Designing a minibinder against DltE

The target is the putative oxidoreductase DltE from Bacteroidota.

Target sequence: MINVTSGLAFVPYTKVPVYSATKAFFHSFTLSLQYLLQSKNIEVIEIIPPALNTDLGGKGLHDAAPPVSDFIQAIFNQLQAGKTELTFSFSEVLVKANPEELKSAFQRLNPS

Starting binder: SEREKRALVRVGLNFTRGLLRSNGNTYLLDRLERVRRSDLSSDEKLIAINRILRMAQAEAFFLENGEYPGFF

In silico complex, binder last:
């Protein structure tokens, strides 16, 4: 089972508040699935993509995003290493961020 | 434990139902209710809820942004 969540689970984008909230729920739900289905030999893998050249959060906000090919290679490398939480680029930063760093990321994504 | 799985089924159903009601998607609401009423195991229900929730999320993004989310 592969669940695609989002960096929006960690730092919501207030222009898409419903989508952002669903990703926060889905991330938590996925962590519970990983634990509870592990005993039944059902592997649950979470992929947490960065914003890759898409209009998520508005047009042009992701024009400097890394190529999709780099993302795909990083995912395969992490799968080969046996990881179950797969990140790349900015999503790797967000999953490792402390609360102060997350507040700063929120303000940058949602400027006043 | 099976108790914790049933609790996760309950919260998964409730969240997905709320999201689908917010989206106005009666077709997926009917499908979700069929999962709830089924004699599927907790594991099978969690898999089915997970599928419907993924569709509901993409729909929510479309309603908020005017296009479906990209591949990622």
């Amino acid at each position: 089972m592969i669940n695609v969540t989002s960096g929006l689970a960690f730092v919501p984008y207030t222009k898409v508040p419903v989508y952002s909230a669903t990703k926060a729920f889905f991330h938590s739900f996925t962590l519970s699935l990983q634990y509870l289905l592990q005993s039944k030999n059902i592997e649950v893998i979470e992929i947490i993509p960065p914003a890759l050249n898409t209009d998520l959060g508005g047009k042009g906000l992701h024009d400097a995003a890394p190529p999709v090919s780099d993302f795909i290679q990083a995912i395969f490398n992490q799968l080969q290493a046996g990881k179950t939480e797969l990140t790349f680029s900015f999503s790797e930063v967000l999953v490792k961020a402390n609360p102060e760093e997350l507040k700063s990321a929120f303000q940058r994504l949602n400027p006043s | 434990s099976e108790r914790e799985k049933r609790a996760l089924v309950r919260v998964g159903l409730n969240f997905t139902r709320g999201l689908l009601r917010s989206n106005g998607n009666t077709y997926l609401l009917d499908r979700l209710e069929r999962v709830r009423r089924s004699d599927l195991s907790s594991d099978e229900k969690l898999i089915a809820i997970n599928r419907i929730l993924r569709m509901a999320q993409a729909e929510a993004f479309f309603l908020e942004n005017g296009e479906y989310p990209g591949f990622f």

All structures and outcomes here are computed predictions, not laboratory measurements.

1. Q: Binder V11, in helix 1, rests against target F25. Does V11R leave predicted binding intact? A: No, it impairs it. The arginine only grazes F25, suggesting that a long, charged side chain covers this aromatic ring less well than a compact, nonpolar one.

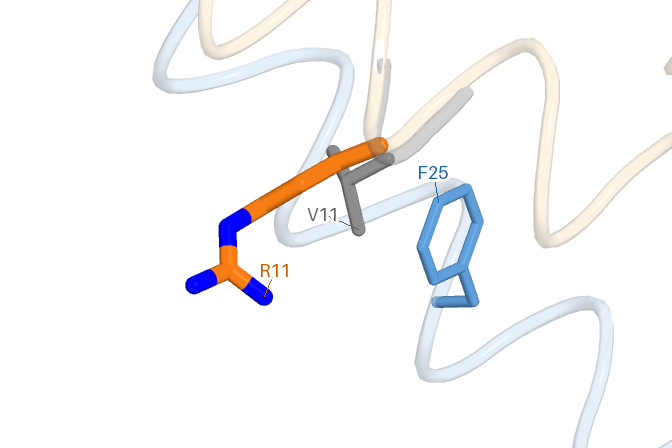
V11R beside target F25, with the old side chain gray, the new one orange and target residues blue. The close-ups each come from a single predicted structure, whose polar contacts are dashed; a bond that most other predictions lack is treated as absent in the text.

2. Q: Binder F15 lies against target T22 and F25. Would F15A be worth keeping? A: No, predicted binding declines. Alanine still meets F25 but no longer reaches T22, so the large ring probably matters because it spans both.

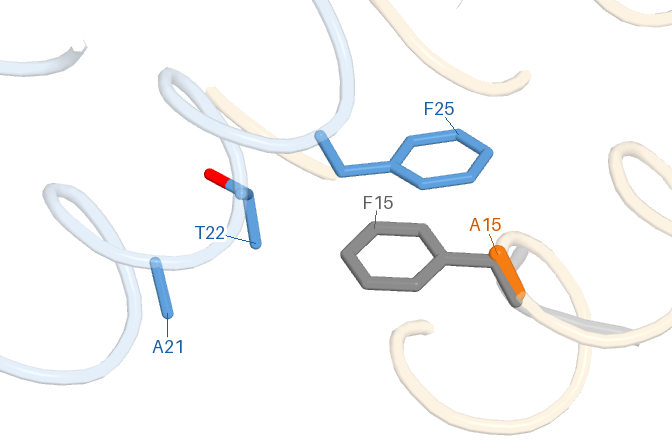
F15A with target A21, T22 and F25.

3. Q: Binder K5 touches target L36 near the like-charged K40, while binder F15 covers target T22 and F25. If K5R/F15L were made, would binding suffer? A: Yes, it is predicted to. Arginine adds hydrogen bonds to target S39 and the L36 backbone but remains near K40. Leucine loses T22, as alanine does, which may explain the decline, although neither change is tested alone.

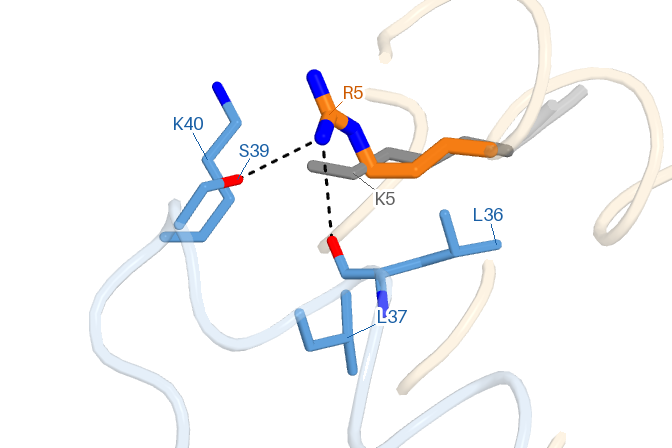
K5R with target L36, L37, S39 and K40.

4. Q: In helix 3, binder D43 contacts target L37, and binder L53 sits on target F25 and F26. What is the verdict on D43W/L53A? A: Unfavourable, with weaker predicted binding. The binder cannot be placed reliably, so its new contacts are unknown. Added bulk at 43 or lost nonpolar surface at 53 could be responsible.

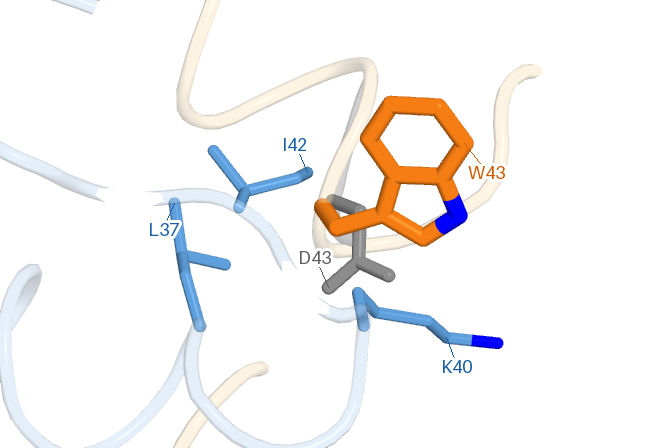
D43W with target L37, K40 and I42.

5. Q: Binder Q57, in helix 3, nestles among target Y19, T22, K23 and F26, hydrogen bonding to T22's side chain and backbone. Is Q57H worse at binding than the parent, still the starting design? A: No, they are predicted to be comparable, and the parent stays. Histidine gives up Y19 and the T22 bonds but bonds to K23, which may compensate.

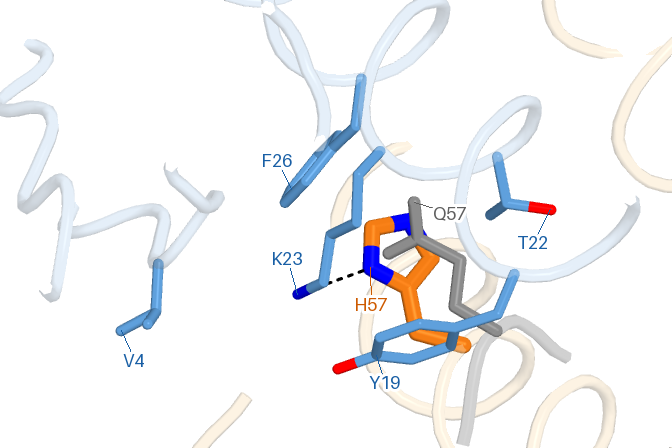
Q57H with target Y19, T22, K23 and F26.

6. Q: Binder F72, ending the terminal loop, brushes target P49 and L52. If F72Y is introduced, does binding go down? A: No, predicted binding holds steady, and the change is not kept. Tyrosine settles against target P50 and A51, contacts that seem to bring little net benefit.

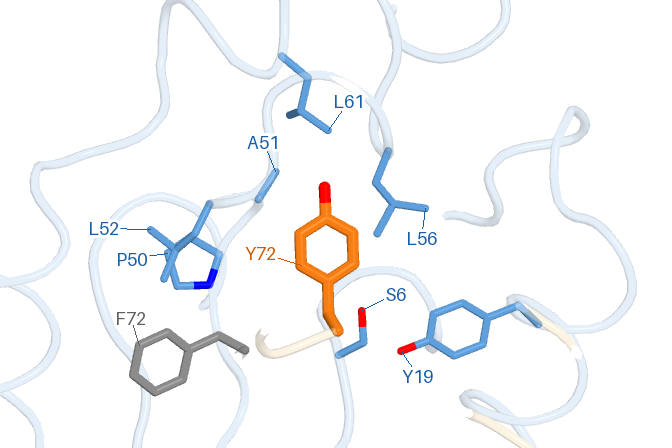
F72Y near target P50, A51 and L52, with the old binder laid onto the new pose.

7. Q: Binder L46, in helix 3, presses against target F29 and L33. Does L46K leave binding intact? A: No, it severely impairs predicted binding. No dependable arrangement of the complex emerges. The likely cause is the cost of burying a charge against two hydrophobic side chains.

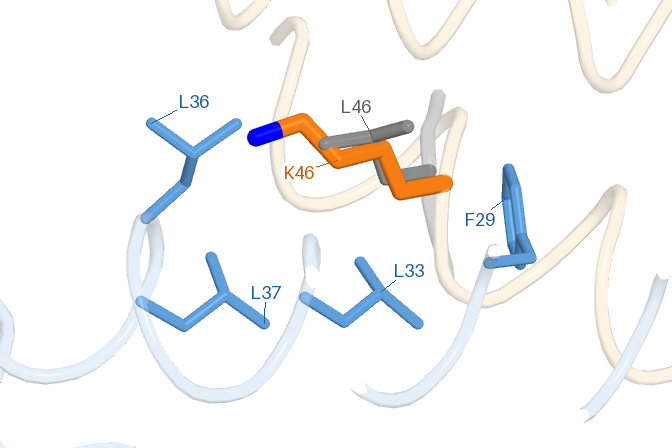
L46K with target F29, L33, L36 and L37.

8. Q: Binder G70, in the terminal loop, lightly touches target T54. Would G70S be worth adopting? A: Yes, predicted binding improves, and this variant becomes the parent. Serine hydrogen bonds to target N53 through both backbone and side chain, plausibly securing the loop. Binder Q57 also gains a bond to target K23.

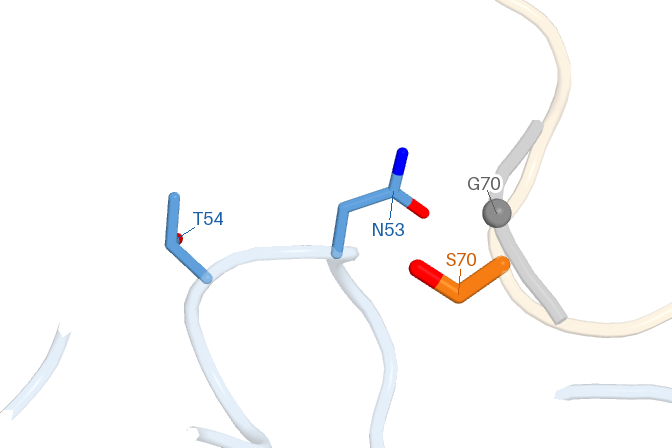
G70S with target N53 and T54.

9. Q: Binder N50, in helix 3, contacts target M1 and F26 and hydrogen bonds to target N3. Would binding suffer with N50S? A: No, it is predicted to improve, making N50S/G70S the parent. Serine keeps only the F26 contact, while binder R54, Q57 and F61 pick up target V4, Y19 and L52, respectively. A smaller side chain may let the helix seat better, outweighing the lost bond.

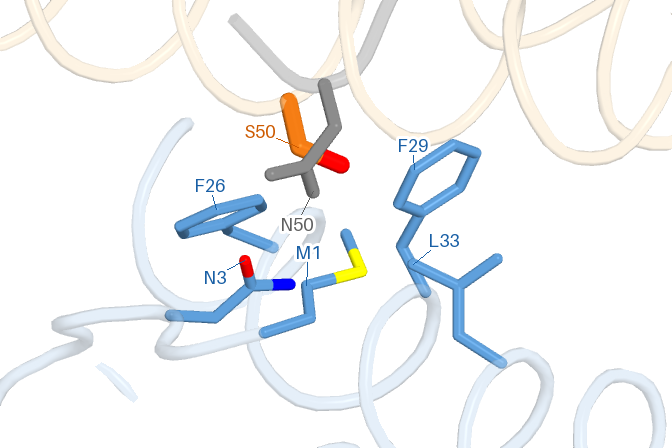
N50S with target M1, N3 and F26.

10. Q: In this parent, binder S70 only skims target N53. What is the verdict on the reversal S70G? A: Neutral: predicted binding is about the same, and S70 stays. Glycine makes no lasting contact, and binder F71 leaves target P49. Serine's earlier advantage seems to fade once N50S is present.

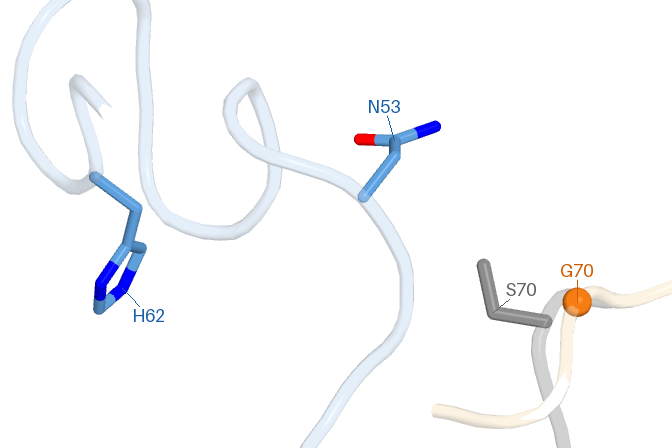
S70G with target N53 and H62.

11. Q: Binder Q57 now hydrogen bonds to target T22 and K23 while touching Y19 and F26. Is Q57M worse at binding than the parent? A: Yes, it is predicted to be worse. Methionine touches the same residues but forms none of the hydrogen bonds, which suggests that filling this space is not enough without polar pairing.

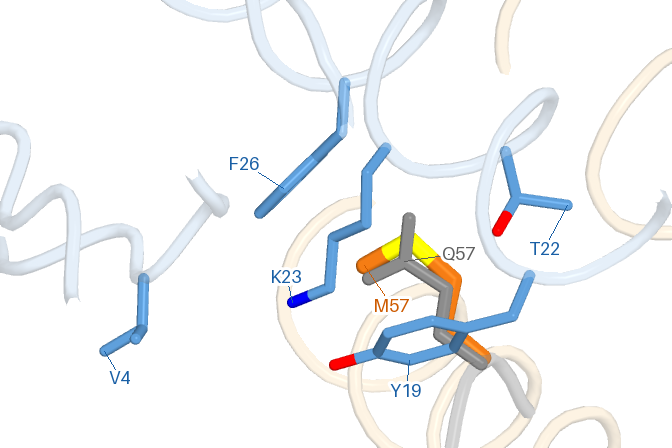
Q57M with target Y19, T22, K23 and F26.

12. Q: Binder D43 meets target L37 and I42, and binder loop residue E67 grazes target N53. Does binding go down with D43N/E67A? A: No, it holds steady in the prediction, and the parent is retained. Asparagine preserves the aspartate's contacts, while alanine has no consistent partner. Neither negative charge appears essential.

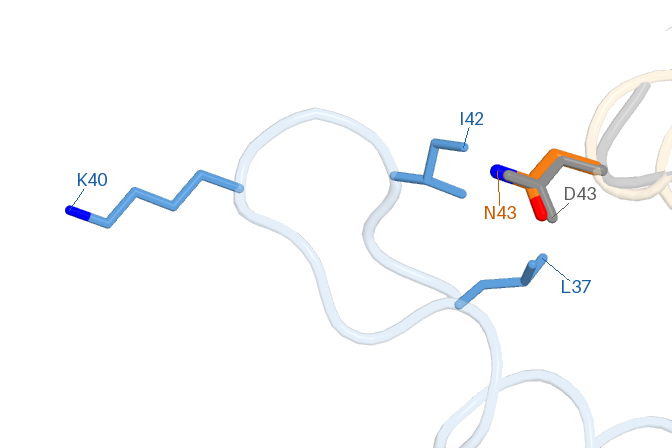
D43N with target L37, K40 and I42.

13. Q: Binder L53 covers target F25 and F26, and binder F71 lies against the target's P49 and F71. Does L53Q/F71N leave binding intact? A: No, modelled binding weakens. Glutamine keeps both aromatic contacts and bonds to target T22, while binder Q57 loses its own T22 bonds. Asparagine bonds to the target P50 backbone but leaves target F71. Competition for T22 or reduced hydrophobic contact could each explain the decline.

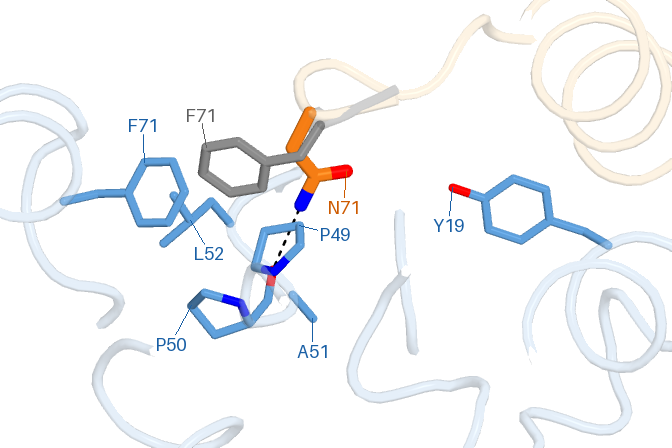
Binder change F71N with target P49, P50 and F71.

14. Q: Binder S50 touches target F26, and binder Q57 bonds to target T22 and K23. Would S50N/Q57M be worth keeping? A: No, predicted binding declines sharply. Asparagine regains target M1 and N3, while methionine makes no hydrogen bonds and touches only T22 and F26. The drop exceeds that of Q57M alone, consistent with a preference for serine at 50.

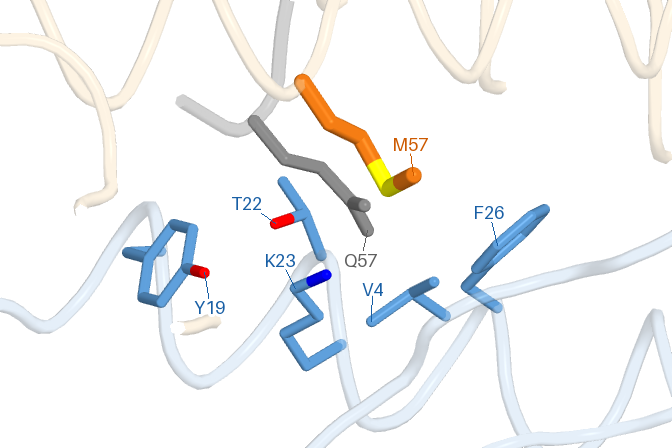
Q57M in the S50N/Q57M variant, with target Y19, T22, K23 and F26.

15. Q: Binder L46 rests on target F29 and L33, and binder Q57 sits among target Y19, T22, K23 and F26. Would binding suffer with L46I/Q57Y? A: Yes, it is predicted to suffer greatly. The modelled complex is too uncertain to show contacts. Tyrosine may be too bulky, or isoleucine's different branching may fit poorly; the two effects cannot be separated.

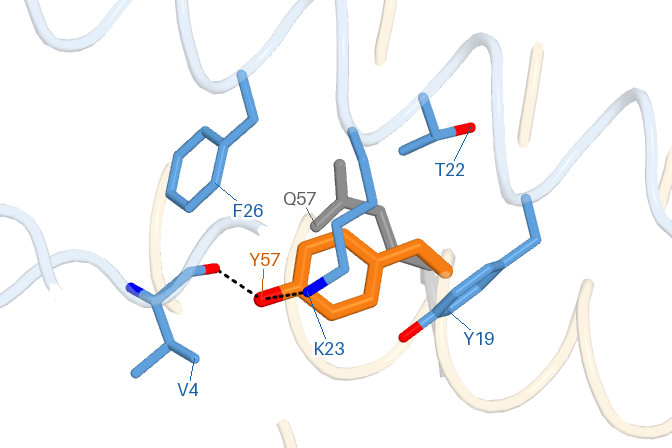
Q57Y with target Y19, T22, K23 and F26.

16. Q: Binder S1, just before helix 1, scarcely reaches target L36. What is the verdict on S1V? A: Neutral, with predicted binding essentially unchanged, so the parent stays. Valine's contact with L36 is equally faint, probably too peripheral for added hydrophobicity to count.

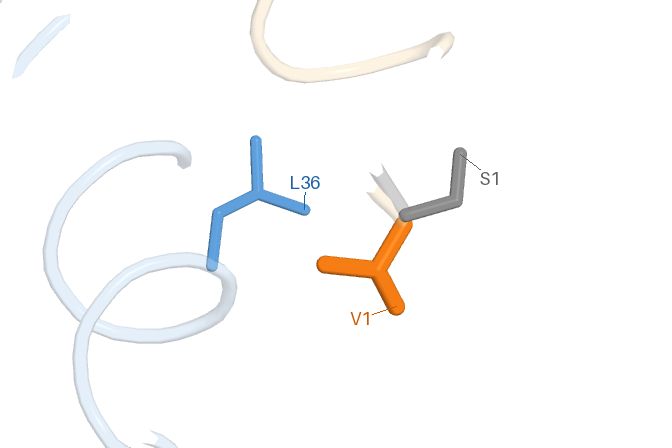
S1V with target L36.

17. Q: Binder Q57 pairs its neutral amide with target T22 and K23. Is Q57R worse at binding than the parent? A: Yes, it is predicted to be far worse. No trustworthy placement is found, but arginine's extra length and positive charge would plausibly fit badly beside K23.

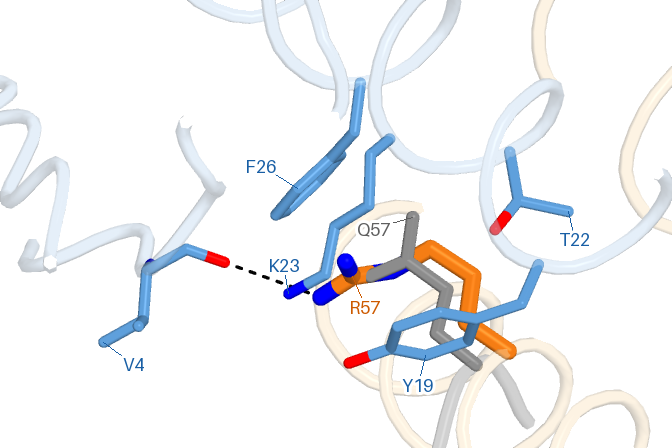
Q57R with target Y19, T22, K23 and F26.

18. Q: Binder K5 leans on target L36, and binder A60, in helix 3, just brushes target V18. Does binding go down with K5L/A60Q? A: No, predicted binding goes up, and both changes are kept. Leucine contacts target L36, L37 and K40, and binder E2 forms a salt bridge with K40. Glutamine lies against target V18 and Y19. Removing a positive charge near K40 and filling space near V18 may both help, but neither is tested separately.

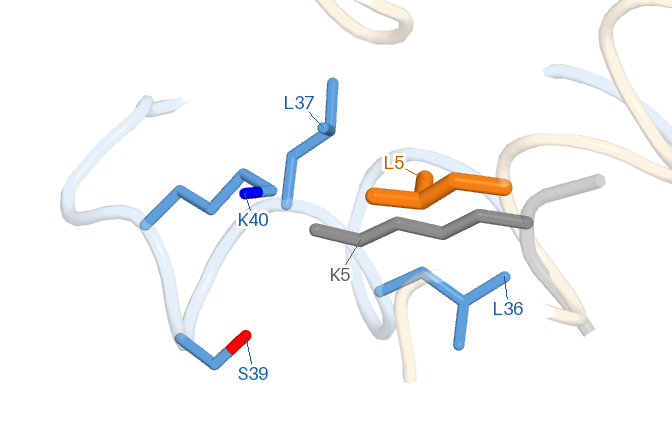
K5L with target L36, L37, S39 and K40.

The best design carries K5L/N50S/A60Q/G70S. It has a confidently modelled interface and is predicted to bind far better than the starting design.

Final binder: SERELRALVRVGLNFTRGLLRSNGNTYLLDRLERVRRSDLSSDEKLIAISRILRMAQAEQFFLENGEYPSFF

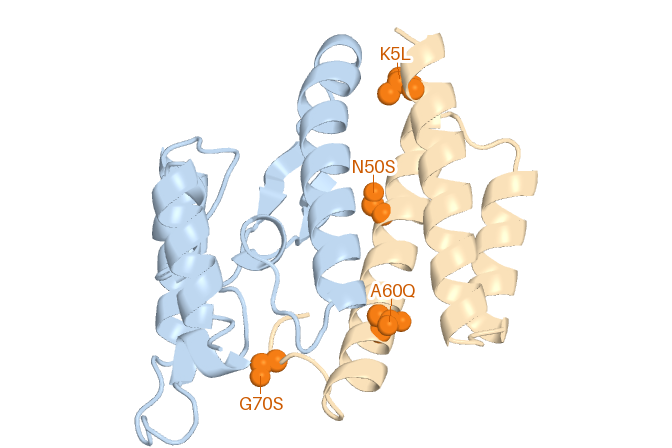
The final complex, with the target pale blue, the binder pale orange and side chains that differ from the start as orange spheres.

The predictions favor a hydrophobic binder face, formed by L8, V11, F15, L46 and L53, over target F25, F26, F29 and L33. They argue against positive charge at 11 or 46 and against shrinking F15. Both variants that replace L53 also fare worse, though each carries a second change.

At binder position 57, they favor a moderately sized polar side chain that bonds to target T22 or K23. Glutamine serves, and histidine is comparable in the starting design. Methionine and arginine are best avoided, and tyrosine is suspect. At binder position 50, serine is preferred to asparagine despite the lost hydrogen bond.

Toward the ends of the interface, binder L5 and Q60 are favored as a pair. Serine at 70 helps before N50S but seems optional afterward, and the changes tried at binder positions 1, 67 and 72, like asparagine at 43, make little predicted difference.